The starting design, a 93-residue minibinder, sat with its second helix laid along a largely helical face of gamma-interferon-inducible lysosomal thiol reductase from Opiinae. The structures and binding effects described here all came from computation rather than measurement.

Target sequence: MMRLPIISAFVLLCGSNANAESPCKSSPCITVDVYYESLCGDSMMFIRNELVPSYPDLKDYLNINFIPYGKASTKLEESKKYSFTCQHGPVECQGNKAQGCGYDAILNSGKTYEEKQSLAVAFIGCAMSSDNPGTAVPECAKTTGLSEETRKVIDDCINSEKGDALLAGYGEKTHDLNPALTSVPTIILDGVYSKENQRAAESNFKKLICDRIPDKPAACSK

Starting binder sequence: MSEENKKKVRSMLSPIILTFLEKLPDLNFDFLSDEDKEYAKEIVKEKLEKAEKSIKWIIEEMNKRRKENGLPPLEYDEEKAEEIKKRILEQLK

This is the structural model for those sequences.
Amino acid sequence: MMRLPIISAFVLLCGSNANAESPCKSSPCITVDVYYESLCGDSMMFIRNELVPSYPDLKDYLNINFIPYGKASTKLEESKKYSFTCQHGPVECQGNKAQGCGYDAILNSGKTYEEKQSLAVAFIGCAMSSDNPGTAVPECAKTTGLSEETRKVIDDCINSEKGDALLAGYGEKTHDLNPALTSVPTIILDGVYSKENQRAAESNFKKLICDRIPDKPAACSK
Amino acid sequence: MSEENKKKVRSMLSPIILTFLEKLPDLNFDFLSDEDKEYAKEIVKEKLEKAEKSIKWIIEEMNKRRKENGLPPLEYDEEKAEEIKKRILEQLK
Repeated sequence: MMRLPIISAFVLLCGSNANAESPCKSSPCITVDVYYESLCGDSMMFIRNELVPSYPDLKDYLNINFIPYGKASTKLEESKKYSFTCQHGPVECQGNKAQGCGYDAILNSGKTYEEKQSLAVAFIGCAMSSDNPGTAVPECAKTTGLSEETRKVIDDCINSEKGDALLAGYGEKTHDLNPALTSVPTIILDGVYSKENQRAAESNFKKLICDRIPDKPAACSK
Repeated sequence: MSEENKKKVRSMLSPIILTFLEKLPDLNFDFLSDEDKEYAKEIVKEKLEKAEKSIKWIIEEMNKRRKENGLPPLEYDEEKAEEIKKRILEQLK
């Protein structure tokens, strides 16, 4: 009889591994959806200047999802092939697809969720920090240390209908947003968009996340 | 310093993160008054510290994967980083 009350209290106090299928090692686990496009200056600025610098200190509380598509459009042609129109031209479509291909390859690796997230942040961070994010993926895949086999999978994805299907899938996710996406980057916390969160994310992402952690870690003290 | 000038200074600093990976940026702060240049030094120092921390973390994460796959490690060039930081701050005189 005493074991059941003690076990229940102990589980509550220990904060059990409820997030074993996520990259989070601490609670709360904050899901951050980053809707972006590869040649948008504001998207580059958010990823380079806010997300990547904040990640090392906050990674135990973060579940980050990258959605490269933005204000593109998708058309399914009579040939059953996709065609895309991107806000910053065809090189942006190429960059969105290539970043999506590399990201997908990382997510499908045999690594832990934490390892996948950290590698994805490094990989997308590399691409969005390059001189041309539209063409950066092959070099960033090598620089981040992906195996030759994985780099071949990414190259095949970029140059095939598999990459087009992947990009179209990001388009479906983007077009399903409520409220509808109007600008990039669009930052969604725990499935909820707000103008206040969006402005805060672009100005001080670390503070935005820290404010959502009741028992703040030391890293939130600056 | 005006919110417009704060945004402009932050926008100019986006290439600084690339510079820790590639080349020294060519920045011009002449649109700022002398008083605002002093305030901008604090913004720039803060961004440079964030950028350096971010780059070092990226290199460490990449090197974990590179080691697994038989690739030589990337190195953070401390001397070049100090030169870059020094030259950027000198443009705020």

Near the middle of that helix, the binder's S54, W57 and I58 covered a patch including the target's V52, Y55 and V121. The binder's K47, K53 and E68 formed salt bridges with the target's E50, D57 and K111, respectively, and the far end of the helix met the target's stretch from K142 to S147.

The first design changed R to H at position 66 and was predicted to bind far worse than the start, which served as the baseline. The arginine, late in helix 2, had hydrogen-bonded to the backbone of the target's K142 and T143 and rested on G145. Histidine probably could not reach as far, and no reliable binding pose emerged.

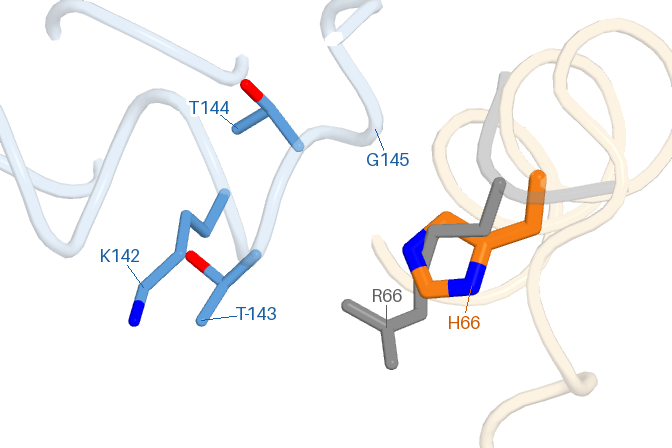
R to H at position 66, with the old side chain in gray, the new in orange and the target's K142, T143, T144 and G145 in blue. Dashes in these pictures mark polar contacts in a single prediction; only those that persist from model to model count as bonds in the text.

Changing E to W at position 68 was predicted to diminish binding sharply. A bulky, neutral ring cannot replace the glutamate's salt bridge to the target's K111, which may be why the binder could no longer be placed with confidence.

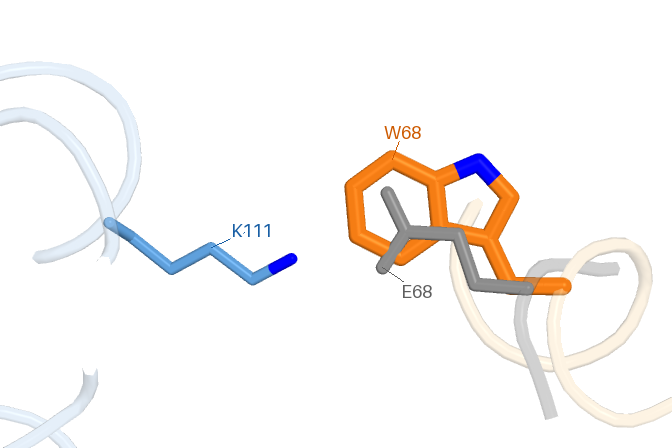
E to W at position 68, beside the target's K111.

With S to M at position 54, the design was predicted to bind much worse. The serine had sat against the target's V52 and P53, apparently with little room for a long side chain, and the docking became uncertain.

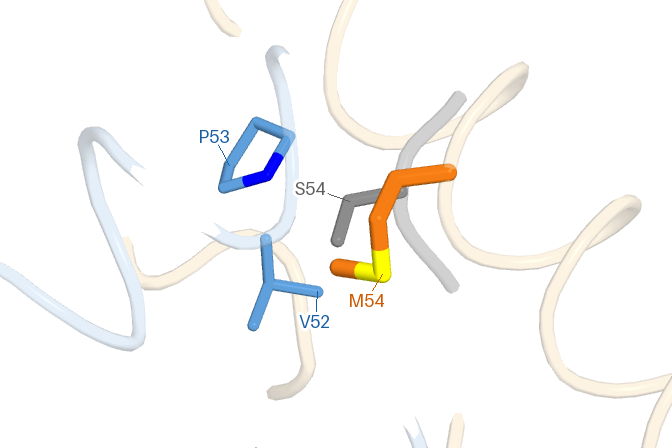
S to M at position 54, with the target's V52 and P53.

In helix 1, S to Q at position 14 left predicted binding about the same. Serine had only grazed the target's R48 and N49, whereas glutamine leaned on M45. The exchange brought no clear advantage and was not kept.

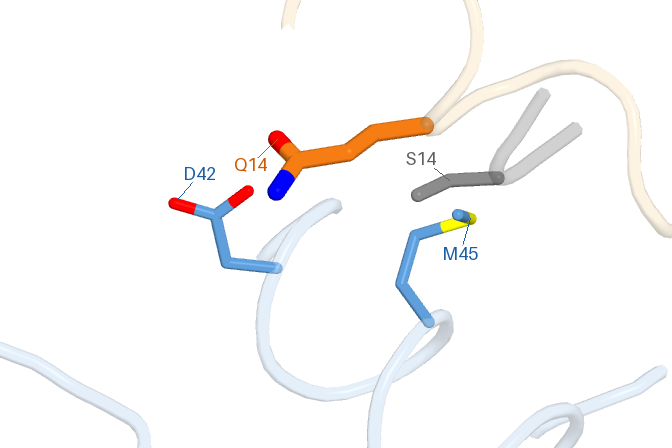
S to Q at position 14, with the old binder overlaid on the new pose near the target's D42 and M45.

The substitution of W to V at position 57 was predicted to diminish binding greatly. The tryptophan had spanned the target's Y55 and P56 on one helix and S118, V121 and A122 on another. Valine, though hydrophobic, was presumably too small to bridge them, and it gave no convincing complex.

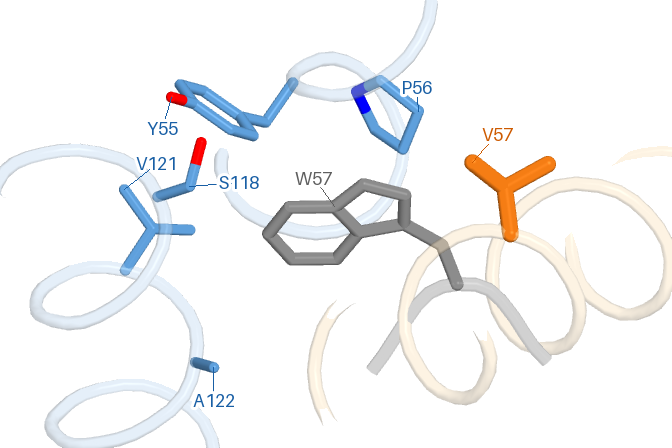
W to V at position 57, among the target's Y55, P56, S118, V121 and A122.

A design carrying E to R at position 68 was predicted to bind far worse. The acid facing the target's K111 became a positive charge, and the pose was again unresolved. Together with the tryptophan result, this suggested that the salt bridge mattered.

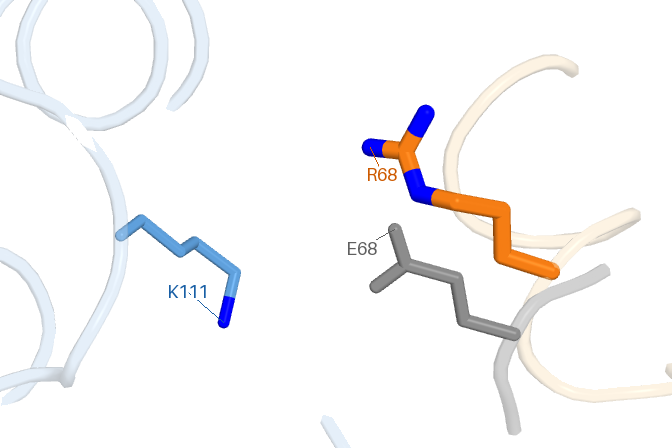
E to R at position 68, next to the target's K111.

Changing R to Y at position 66 was predicted to diminish binding severely, leaving no dependable pose. Like histidine, tyrosine seemed a poor stand-in for a long, flexible hydrogen-bond donor at the backbone of the target's K142 and T143.

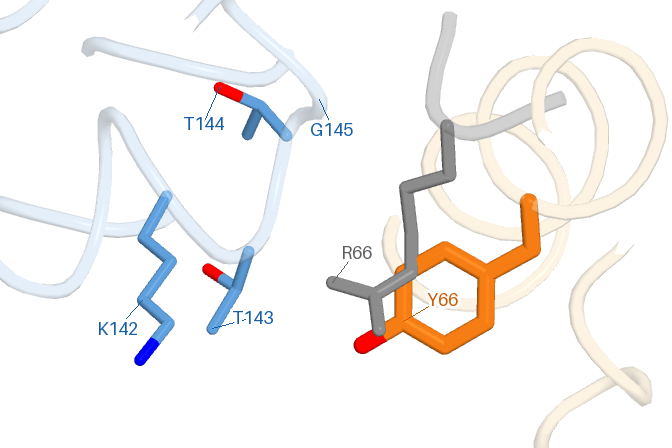
R to Y at position 66, with the target's K142 through G145.

The substitution of K to E at position 47 was predicted to boost binding, and this design became the baseline. The helix 2 lysine had paired with the target's E50, while the glutamate hydrogen-bonded to the target's N49. The binder's R10 now formed a salt bridge to the target's E50 and touched M45, so the benefit may have come partly from engaging helix 1.

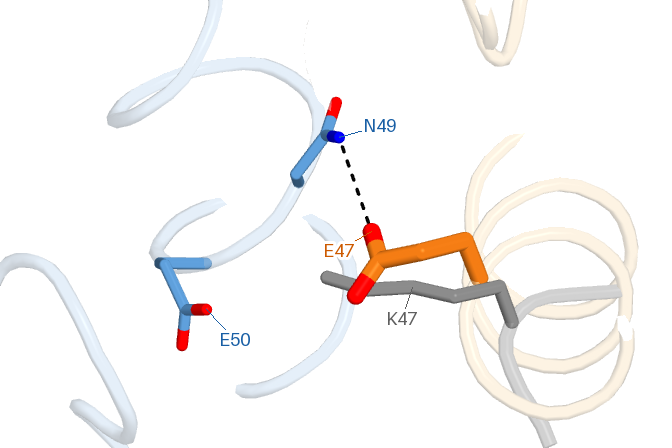
K to E at position 47, near the target's N49 and E50.

One turn along, K to D at position 50 gave a design predicted to bind far worse than the new baseline. The lysine had bonded to the backbone of the target's N49 and paired with E50; aspartate, short and probably repelled by that acid, held no lasting contact. The binder shifted, its K7 parted from the target's D42, and its R10 let go of the target's M45 and E50.

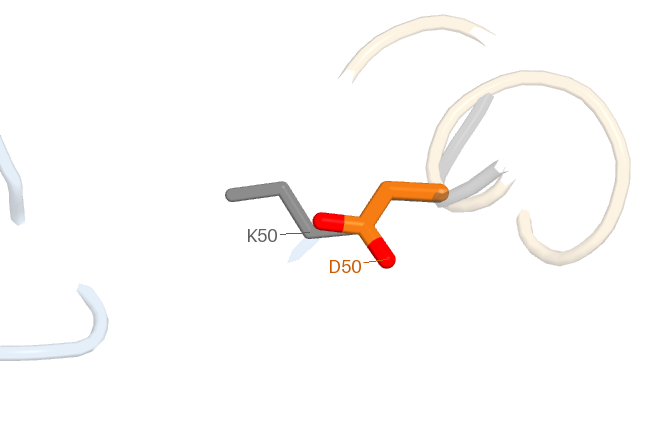
K to D at position 50, with the old binder overlaid on the new pose.

Changing E to L at position 47 was predicted to diminish binding. Leucine could not keep the hydrogen bond to the target's N49, and the bridge from binder R10 to target E50 also went. New contacts elsewhere, including binder L18 against target R48, evidently did not compensate.

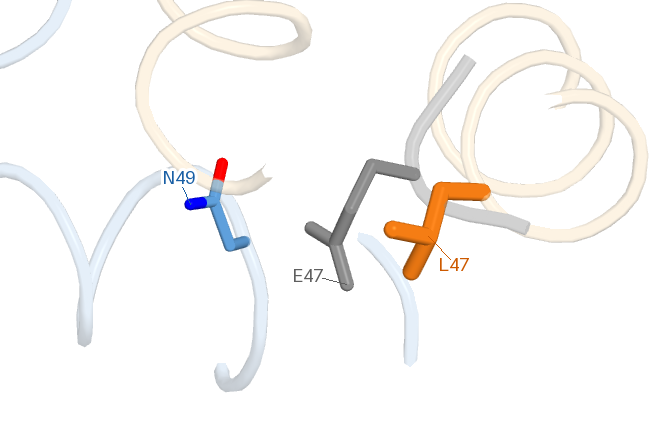
E to L at position 47, beside the target's N49.

With S to L at position 54, the binder was predicted to bind much worse. Serine had fitted against the target's P53, and leucine, like methionine before it, left the complex poorly defined. Crowding was the likeliest common cause.

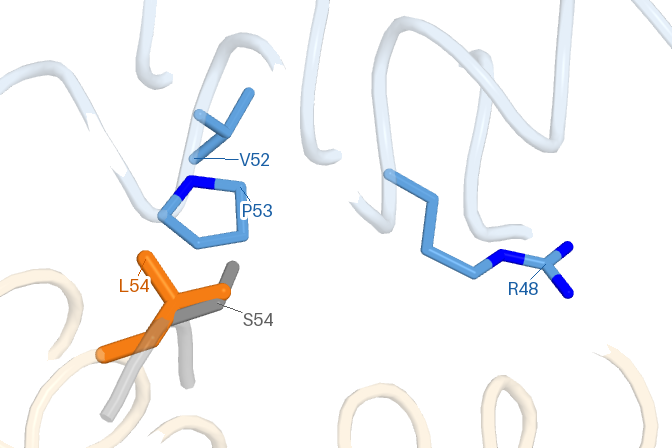
S to L at position 54, with the target's R48, V52 and P53.

In the loop after helix 2, L to D at position 74 was predicted to diminish binding greatly. Leucine had rested on the target's T143, whereas aspartate found no stable partner. More distant packing also disappeared, including binder M62 against target C126, suggesting that the leucine helped seat the helix.

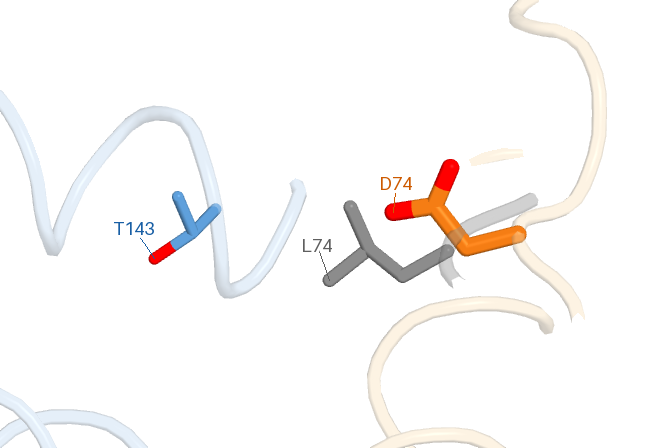
L to D at position 74, near the target's T143.

The design with E to D at position 61 was predicted to bind far worse. This helix 2 glutamate had lain against the target's S118 and A122, and with aspartate the binder found no clear placement. Since the charge was unchanged, shorter reach or aspartate's poorer fit to a helix was probably responsible.

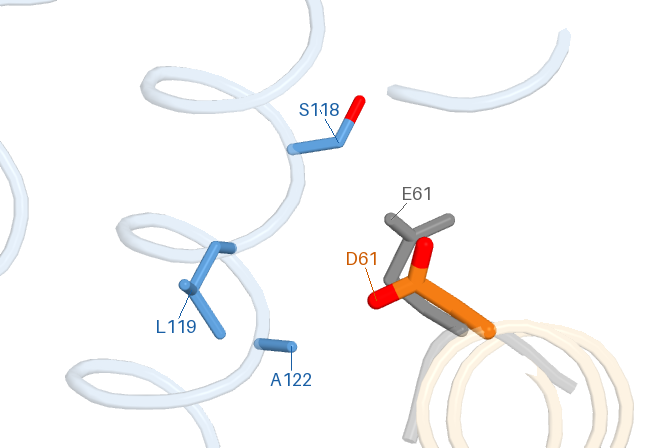
E to D at position 61, with the target's S118, L119 and A122.

Changing R to V at position 65 was predicted to boost binding, and the substitution was carried forward. Arginine, late in helix 2, had touched the target's L119 and G145 but held a positive charge close to K111. Valine kept that packing and also met the target's T144 and L146. Less repulsion and a snugger nonpolar fit plausibly outweighed losses elsewhere, among them the bridge from binder R10 to target E50.

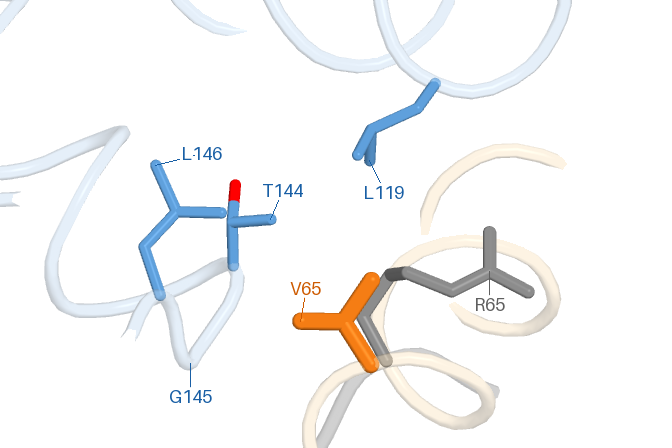
R to V at position 65, among the target's L119, T144, G145 and L146.

The substitution of K to I at position 7 made no appreciable difference to predicted binding, so the baseline stood. It removed a salt bridge from helix 1 to the target's D42 without supplying another steady contact, implying that this pair contributed little.

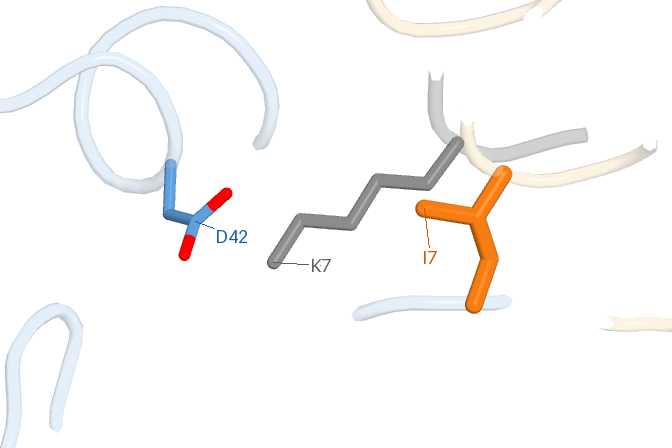
K to I at position 7, beside the target's D42.

With S to Y at position 14, the design was predicted to bind better and became the baseline. By this stage the serine was hydrogen-bonding to the target's R48 through both side chain and backbone. Tyrosine retained the backbone bond and spread over the target's G41, M44 and M45, while the backbone of the binder's I16 also bonded to the target's R48. An aromatic ring probably suited these methionines better than glutamine had, although that design was built on an earlier baseline.

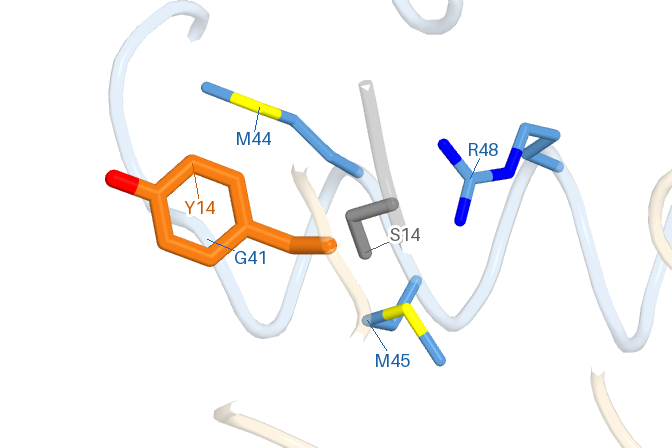
S to Y at position 14, with the target's G41, M44, M45 and R48.

Changing F to N at position 20, in the loop after helix 1, was predicted to boost binding and was retained. Neither residue touched the target consistently, so direct contacts did not explain the result. The binder's K23 newly met the target's D131, and the binder's A51 met the target's R48, perhaps because the loop settled differently.

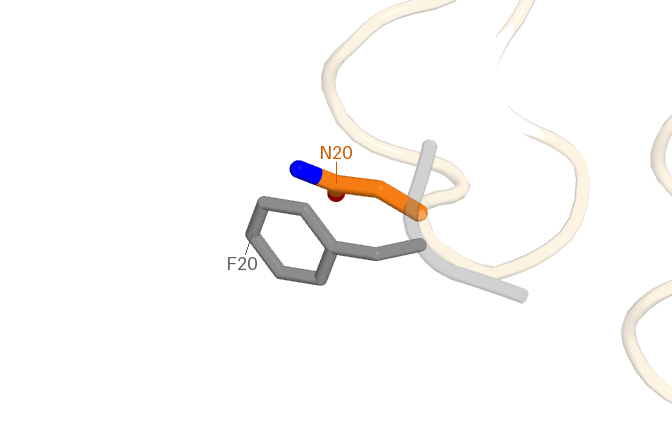
F to N at position 20 in the binder.

That design was the best overall and was predicted to bind far better than the start. It combined K to E at position 47, R to V at position 65, S to Y at position 14 and F to N at position 20, and its interface was modelled with confidence.

Final binder sequence: MSEENKKKVRSMLYPIILTNLEKLPDLNFDFLSDEDKEYAKEIVKEELEKAEKSIKWIIEEMNKVRKENGLPPLEYDEEKAEEIKKRILEQLK

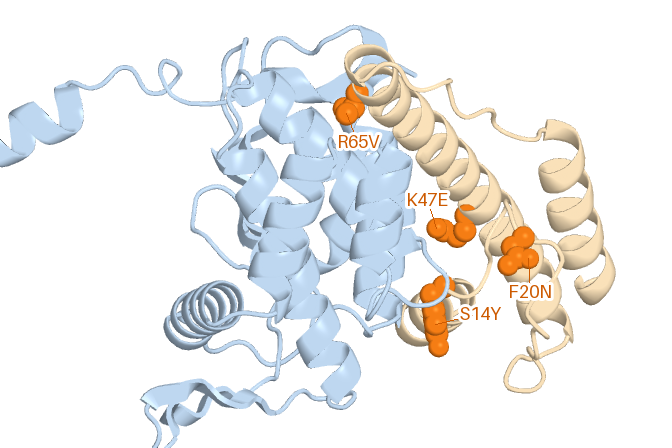
The final complex, with the target in pale blue, the binder in pale orange and the side chains that differ from the start as orange spheres.

For this target, the predictions favored a binder anchored through helix 2, with a large aromatic at position 57, a small residue at 54, glutamate at 61 and a compact hydrophobe at 65. Around that core they favored glutamate at 47 for the target's N49, lysine at 50 for its E50, arginine at 66 for its backbone at T143, and glutamate at 68 for its K111. Outside that helix, they preferred tyrosine at 14 against the target's methionines, leucine at 74 and, for less clear reasons, asparagine at 20. The changes they disfavored were added bulk at 54, shorter side chains at 57 or 61, rings at 66 or 68, reversed charges at 50 or 68, leucine in place of glutamate at 47, and an acid at 74.